The target is the PTS EIIB type-1 domain of the PTS system beta-glucoside-specific EIIBCA component from Bacillus subtilis.

Target sequence: MDYDKLSKDILQLVGGEENVQRVIHCMTRLRFNLHDNAKADRSQLEQLPGVMGTNISGEQFQIIIGNDVPKVYQAIVRHSNLSDEK

Starting nanobody, numbered sequentially rather than by an antibody scheme: EVQLVESGGGLVQPGGSLTLSCAASGFTFSSYFMAWYRQAPGKKRELVAGIDTDGSTFYADSVKGRFTISRDNAKNSVYLQMNSLRAEDTAVYYCAAEQYLNDYGDYEYYWGQGTLVTVSS

Modelled complex:
């Protein structure tokens, strides 16, 4: 899996880095606090190779990736000014 | 004590069907994301299907359209219906439970012991 390409595509499709307040992950998914959830293109995100789906729980925007989520998370941090919150 | 007990594995011909079951105890089942993972010999354990607390389902591309995950909160059970099985589906299948604990990214998860599915003519 090309984690650098996937991370860049994810950042674009969640509305760009400027739309991301915070990103963390658990075992299966990326968990975003976005400034505006409406800017996330869920349909296109769900078509990306390596993305199993998206969900919104409360205000948190989630991207289900599975086992590779730590590597995708680290690629997001590498390609952005977002800090590692944990 | 948390327990996840898988059942339903076995030998099946290509194109066949199989239903896996996972019985859970020792935690509040309805508050956990439930998932099936699989591990083929020499490969990493991979997420195959998941079902969230709100009933939303997620599938790996390799199983989409062939596998269906479901849950029955009254029976503390999660199921995986596997249709159109292929040789590459041969693996040990594991039931897993995950709960997101806080906004700092802490989470809790549990694994079952696994059930073997062999797809061979």
């Amino acid at each position: 899996m090309d984690y650098d390409k996937l991370s860049k595509d994810i950042l674009q499709l969640v509305g760009g880095e400027e739309n991301v307040q915070r990103v963390i992950h658990c075992m299966t998914r990326l968990r975003f606090n976005l400034h505006d959830n409406a800017k996330a293109d869920r349909s296109q995100l769900e078509q990306l190779p390596g993305v199993m789906g998206t969900n919104i729980s409360g205000e948190q925007f989630q991207i289900i990736i599975g086992n590779d989520v730590p590597k995708v998370y680290q690629a997001i941090v590498r390609h952005s000014n977002l800090s590692d919150e944990k | 004590e948390v327990q996840l007990v898988e059942s339903g594995g076995g030998l099946v011909q290509p194109g066949g069907s199989l239903t896996l079951s996972c019985a859970a105890s020792g935690f509040t089942f309805s508050s956990y994301f439930m998932a099936w993972y699989r591990q083929a010999p020499g490969k990493k354990r991979e997420l195959v299907a998941g079902i969230d607390t709100d009933g939303s389902t997620f599938y790996a591309d390799s199983v989409k359209g062939r596998f269906t995950i479901s849950r029955d909160n009254a029976k503390n059970s999660v199921y995986l219906q596997m249709n159109s099985l292929r040789a590459e589906d041969t693996a040990v299948y594991y039931c897993a439970a995950e709960q997101y604990l806080n906004d700092y990214g802490d989470y809790e998860y549990y694994w079952g012991q696994g059930t073997l599915v062999t797809v061979s003519s």

All structures and outcomes here are computed predictions, not measurements.

## Step 1: E98W

Predicted binding with E98W worsens sharply. In the starting binder, Glu98 of CDR3 lies against Cys26 and Met27 in a target loop, and hydrogen-bonds to that loop's Thr28 and Met27 backbone. With tryptophan, the binder cannot be placed reliably. The bulky indole cannot accept hydrogen bonds as a carboxylate does, which may explain the loss. The starting sequence remains the working design.

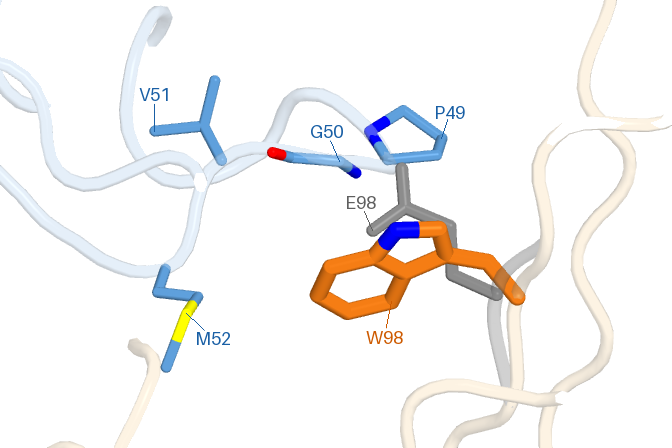
E98W with the old binder overlaid on the new pose, showing the old side chain in gray, the new in orange, and target Pro49, Gly50, Val51 and Met52 in blue. Each close-up shows one of several predicted models, with close polar atoms joined by dashes; the text goes by what most predictions agree on, which may be fewer bonds.

## Step 2: E98R

E98R is a large loss for predicted binding, and again no dependable complex emerges. Arginine is long and polar, but offers hydrogen-bond donors where glutamate offers acceptors, and brings positive charge toward a target face that carries Arg29 and Arg31. Polarity alone appears insufficient here.

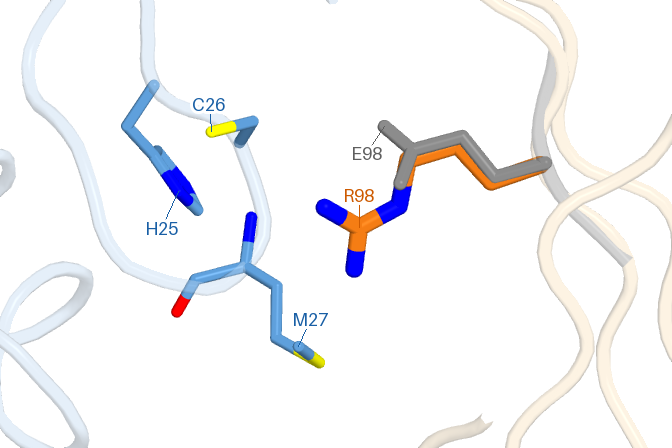
E98R beside target His25, Cys26 and Met27, with the old binder overlaid on the new pose.

## Step 3: D52Y and Y107E

The computed verdict on D52Y with Y107E is greatly reduced binding. Asp52 in CDR2 normally forms a salt bridge with target Arg29 and a hydrogen bond to target Asn55, while Tyr107 in CDR3 covers target Cys26 and Met27. The edits remove both a matched charge and an aromatic surface, and the binder's placement becomes uncertain. Either could be responsible.

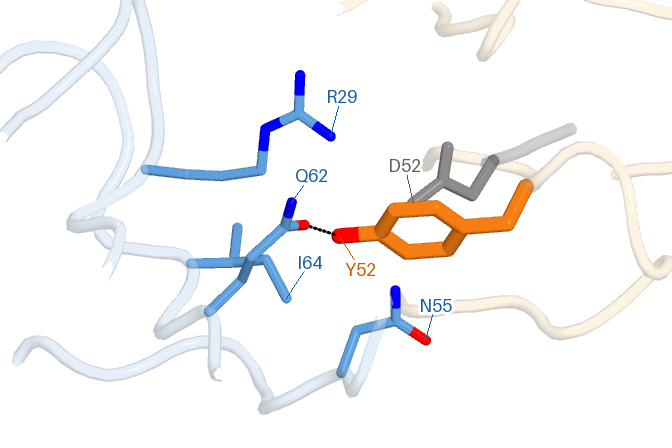
D52Y with target Arg29, Asn55, Gln62 and Ile64.

## Step 4: Y100W

With Y100W, affinity for the target is expected to stay put. Tyr100 in CDR3 rests against Ile24 and Arg31 on the target's strands and hydrogen-bonds to target Gln60. Tryptophan keeps the Arg31 contact and exchanges the others for target Cys26, Arg29 and Gln62, while the backbone of binder Asn102 gains a hydrogen bond to Arg31. Gains and losses seem to cancel, and the edit is not kept.

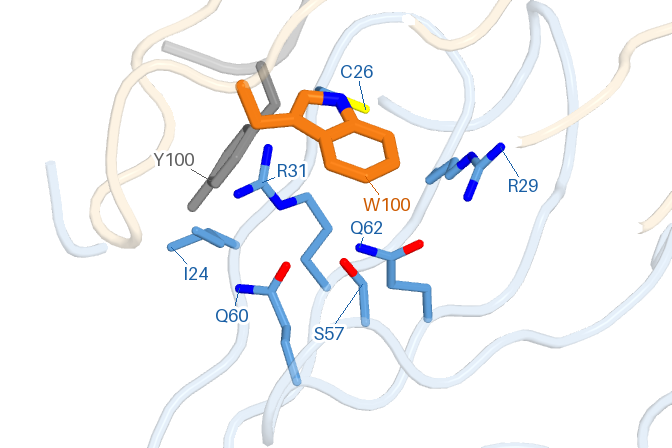
Y100W among target Ile24, Cys26, Arg29, Arg31, Gln60 and Gln62.

## Step 5: S31R and Y100P

Predicted affinity with S31R and Y100P is essentially unaltered. Position 31 in CDR1 makes no lasting target contact as either serine or arginine. Pro100 retains tyrosine's contact with target Arg31 but gives up target Ile24 and Gln60.

Elsewhere, binder Lys44 gains a salt bridge to target Asp68, while binder Glu98 and Tyr107 lose their packing against target Met27 and the Asp103 backbone releases target Arg22. A neutral pair need not mean two neutral edits. The working design is unchanged.

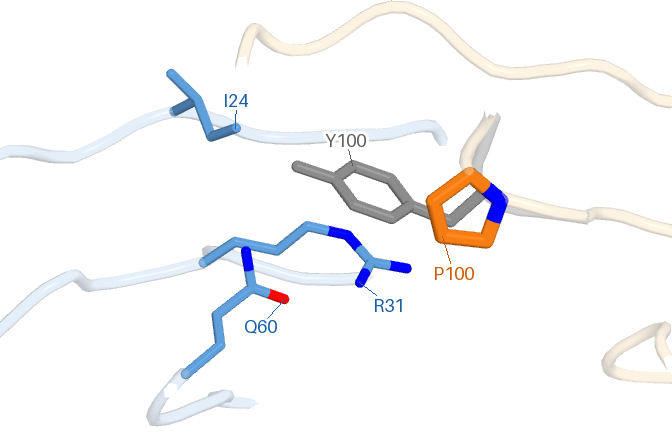
Y100P with target Ile24, Arg31 and Gln60.

## Step 6: Y107F

For modelled binding, Y107F is inconsequential. Phenylalanine covers target Cys26 and Met27 just as tyrosine does, suggesting that these sulfur-containing side chains are served by the ring and have little use for its hydroxyl. The working design keeps Tyr107.

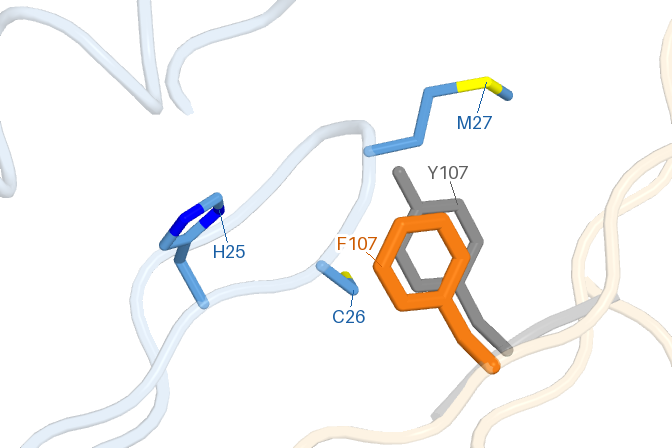
Y107F beside target His25, Cys26 and Met27.

## Step 7: F58T

Predicted binding with F58T falls steeply. Phe58 in CDR2 spans Met52, Gly53 and Ile64 on the target's strands, where glycine's lack of a side chain leaves room for a flat ring. Threonine is probably too short and polar to cover this patch, and the variant has no well-defined position on the target.

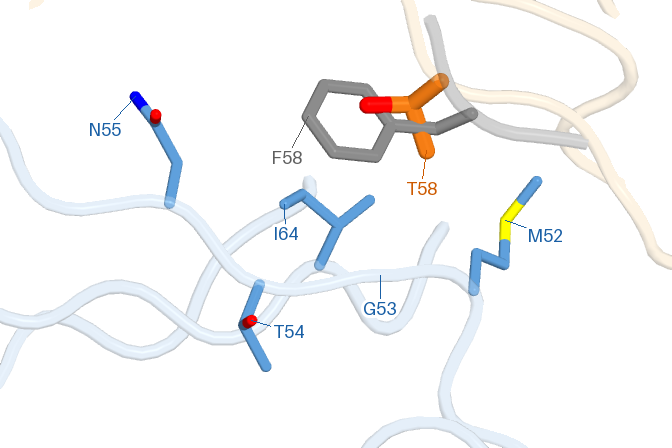
F58T with target Met52, Gly53, Thr54, Asn55 and Ile64.

## Step 8: Q99L and Y100P

Q99L with Y100P is a major loss for computed binding. Gln99 in CDR3 has no persistent target contact, and the edited complex is too uncertain for its contacts to explain the result. Since Pro100 is tolerated in step 5, suspicion falls on Leu99 or on the combination, perhaps through a change in loop shape.

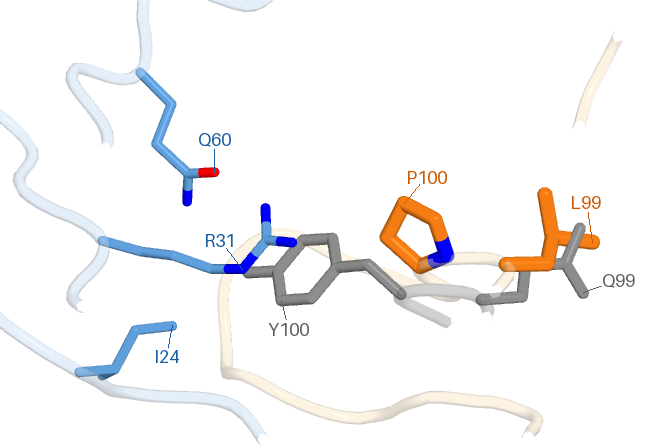
Q99L and Y100P with target Ile24, Arg31 and Gln60.

## Step 9: S56T and F58T

The predicted verdict on S56T with F58T is much weaker binding. In CDR2, Ser56 only grazes target Asn55, and Thr56 has no stable contact. Thr58 just brushes target Met52 and Ile64, which phenylalanine covers well. Hydrogen bonds from the binder's Leu47 backbone to target Asn67 and from its Asp52 to target Asn55 also disappear. F58T alone produces a loss of this kind, and S56T does not rescue it.

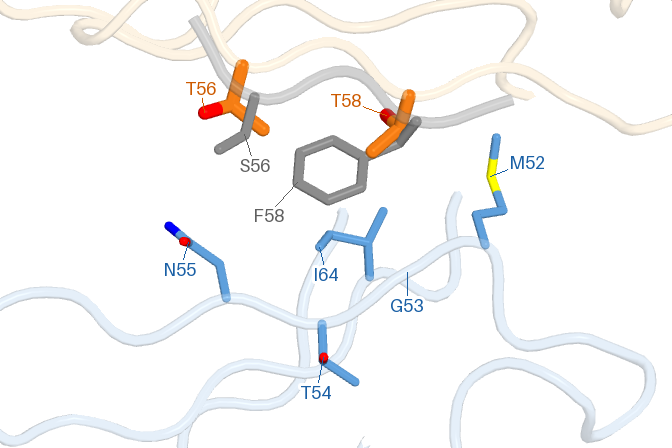
S56T and F58T with target Met52, Gly53, Asn55 and Ile64.

## Step 10: F33A

With F33A, affinity is expected to decrease. Phe33 in CDR1 leans on target Thr28, whereas alanine makes only glancing contact with target Arg29. Binder Tyr37 picks up Thr28, but Phe58 loses target Gly53 and the Leu47 backbone loses its bond to target Asn67. The ring may therefore help seat the surrounding interface, and it stays in the working design.

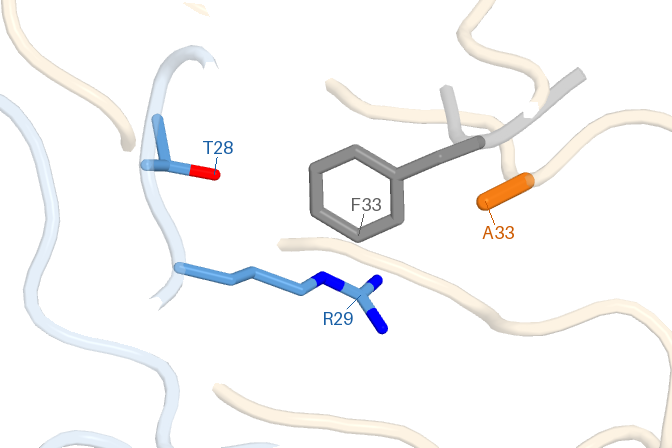
F33A beside target Thr28 and Arg29.

## Step 11: Y100K

Modelled affinity with Y100K is compromised. Lysine gives up tyrosine's packing against target Ile24 and Arg31 and hardly reaches target Gln60. Binder Tyr107 gains contact with Arg31, but Asp52 loses its bond to target Asn55. A flexible cation is plausibly a poor neighbor for the target's arginines.

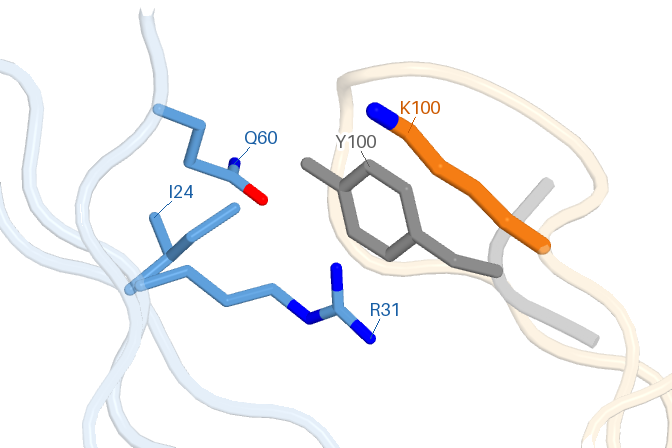
Y100K with target Ile24, Arg31 and Gln60.

## Step 12: E98V and Y100E

For predicted binding, E98V with Y100E is very harmful, leaving no trustworthy arrangement of the complex. Valine's side chain cannot reproduce the hydrogen bonds of Glu98 to target Met27 and Thr28, and an acid at binder position 100 does not compensate. This agrees with the earlier losses at position 98, although the two edits' effects cannot be separated.

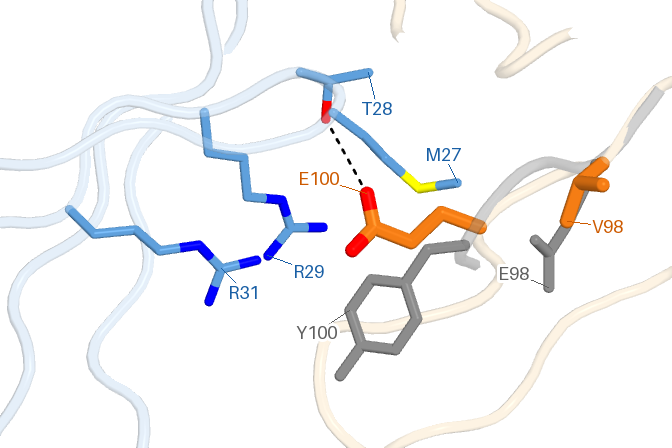
E98V and Y100E near target Met27, Thr28, Arg29 and Arg31, with the old binder overlaid on the new pose.

## Step 13: Y100P

Predicted binding with Y100P alone improves. Proline keeps contact with target Arg31 while giving up target Ile24 and Gln60, and binder Phe33 gains contact with target Arg29. Tyrosine's hydrogen bond thus appears dispensable, and a compact nonpolar residue may fit more easily here.

By comparison, adding S31R in step 5 appears to cancel this benefit, and adding Q99L in step 8 to overturn it, though neither original residue steadily touches the target. Y100P enters the working design.

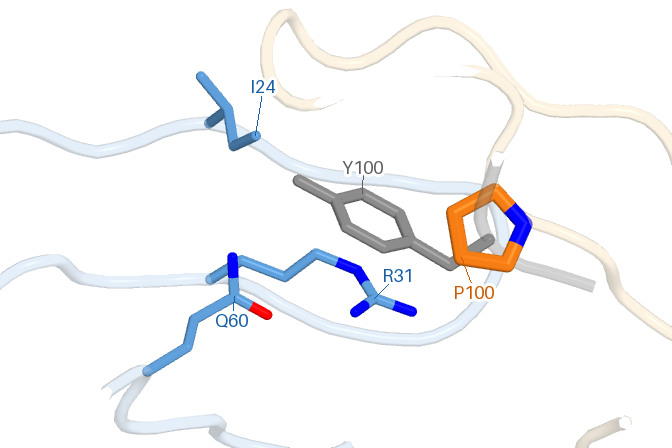
Y100P with target Ile24, Arg31 and Gln60.

## Step 14: Y107I

Y107I is a large loss for modelled binding. Isoleucine still contacts target Cys26 and Met27, but other anchors slip: binder Glu98 loses its hydrogen bond to target Thr28, Asp52 its bond to target Asn55, and Phe58 its contact with target Gly53. Given the earlier tolerance of phenylalanine, a flat ring probably seats the binder in a way that a branched aliphatic group cannot.

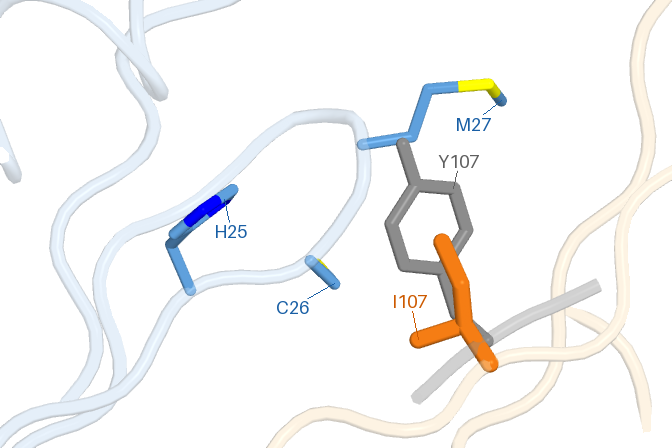
Y107I beside target His25, Cys26 and Met27.

## Step 15: P100L

The computed verdict on P100L is slightly improved binding. Leucine lies against target Arg31 as proline does, and the unchanged contacts do not explain the small gain. The result does suggest that proline's rigidity is unnecessary, and that a modest nonpolar side chain suits the hydrocarbon stem of arginine. Leu100 is carried forward.

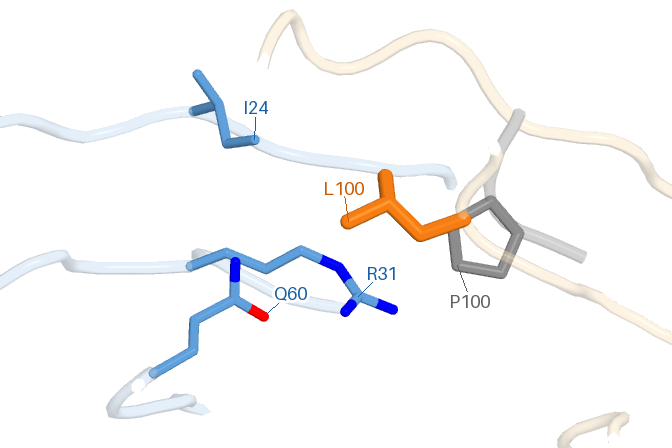
P100L with target Ile24, Arg31 and Gln60.

## Step 16: F58Y and Q99V

With F58Y and Q99V, affinity is predicted to decrease. Tyr58 keeps target Gly53 and Ile64 and turns a packing contact with target Asn55 into a hydrogen bond, but loses target Met52. Binder Asp54 meanwhile loses its own bond to Asn55, and Phe33 leaves target Thr28. Val99, like glutamine, makes no sustained contact.

New salt bridges from binder Glu98 and Asp106 to target Arg31 and Lys86, respectively, do not make up the difference. The cost could come from either edit, and neither is kept.

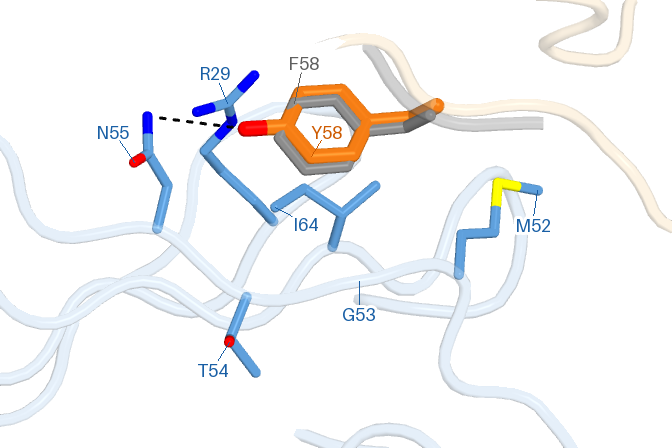
F58Y with target Arg29, Met52, Gly53, Asn55 and Ile64.

## Step 17: Y104D and Y109F

Predicted affinity with Y104D and Y109F is improved. In CDR3, Tyr104 only skims target Arg22 and Ile24, whereas Asp104 forms a salt bridge with Arg22. Phe109 preserves tyrosine's contact with target Met27. Binder Glu98 also gains packing against target Thr28 and a hydrogen bond to its backbone, while the framework's Arg45 loses a backbone bond to target Asn67.

The new charge pair is a plausible contributor, but neither edit is tested alone. Both join the working design.

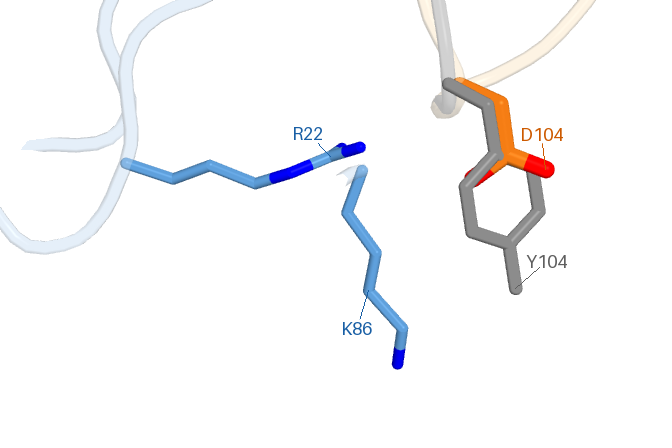
Y104D with target Arg22 and Lys86.

## Step 18: E98F

For computed binding, E98F is severely harmful. In the working design, Glu98 nestles against target Cys26 and Thr28 and hydrogen-bonds to the Thr28 side chain and the backbone of target Met27 and Thr28. A phenyl ring can supply none of these bonds, and no reliable complex is found. Glu98 stays.

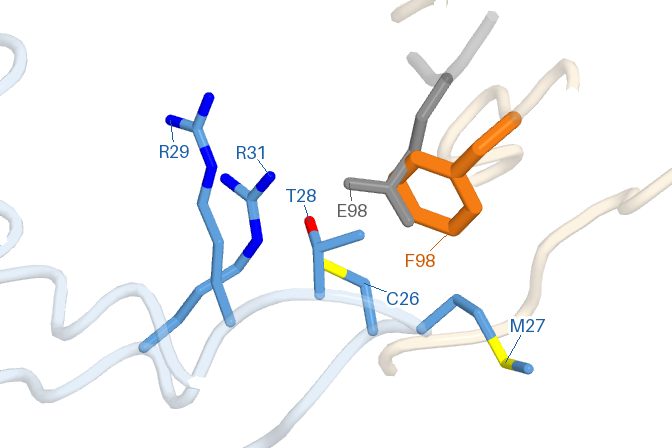
E98F with target Cys26, Met27, Thr28, Arg29 and Arg31.

## The final design and what the target favors

The best design is the working design from step 17. It differs from the start by Y100L, Y104D and Y109F, all in CDR3, and has far better predicted binding and a confidently modelled interface.

Final sequence: EVQLVESGGGLVQPGGSLTLSCAASGFTFSSYFMAWYRQAPGKKRELVAGIDTDGSTFYADSVKGRFTISRDNAKNSVYLQMNSLRAEDTAVYYCAAEQLLNDDGDYEFYWGQGTLVTVSS

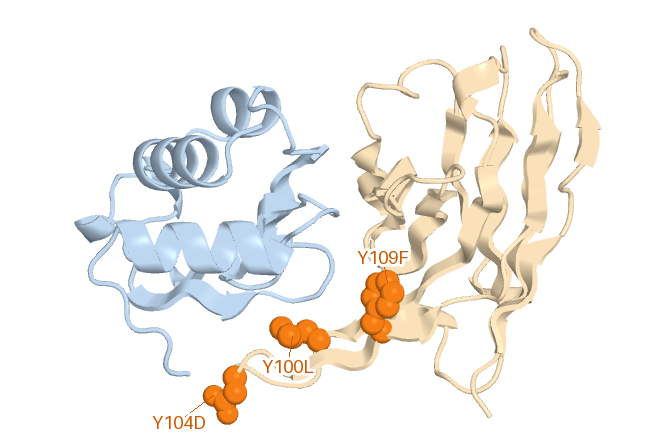
The whole final complex, with the target in pale blue, the binder in pale orange and the side chains that differ from the start as orange spheres.

The predictions favor a binder that grips the target's Cys26–Thr28 loop with both hydrogen bonds and rings. Glu98 supplies the bonds, and every variant that replaces it fares far worse. Phe33, Tyr107 and Phe109 supply the aromatic surroundings, with phenylalanine also acceptable at 107. Another ring, Phe58, covers the target's Met52, Gly53 and Ile64.

Around these contacts, the favored design answers target Arg29 and Arg22 with Asp52 and Asp104, and hydrogen-bonds to target Asn55 through Asp52 and Asp54. Against target Arg31, leucine or proline at position 100 does better than a large aromatic residue. In the framework, Leu47 contacts target Met52, Gly66 and Asn67, and Lys44 pairs with target Asp68.

The predictions disfavor replacing Glu98, giving up the rings at binder positions 33, 58 or 107, and placing lysine at 100. They also suggest caution with Asp52 and Gln99, whose replacements appear only in paired edits that fare worse.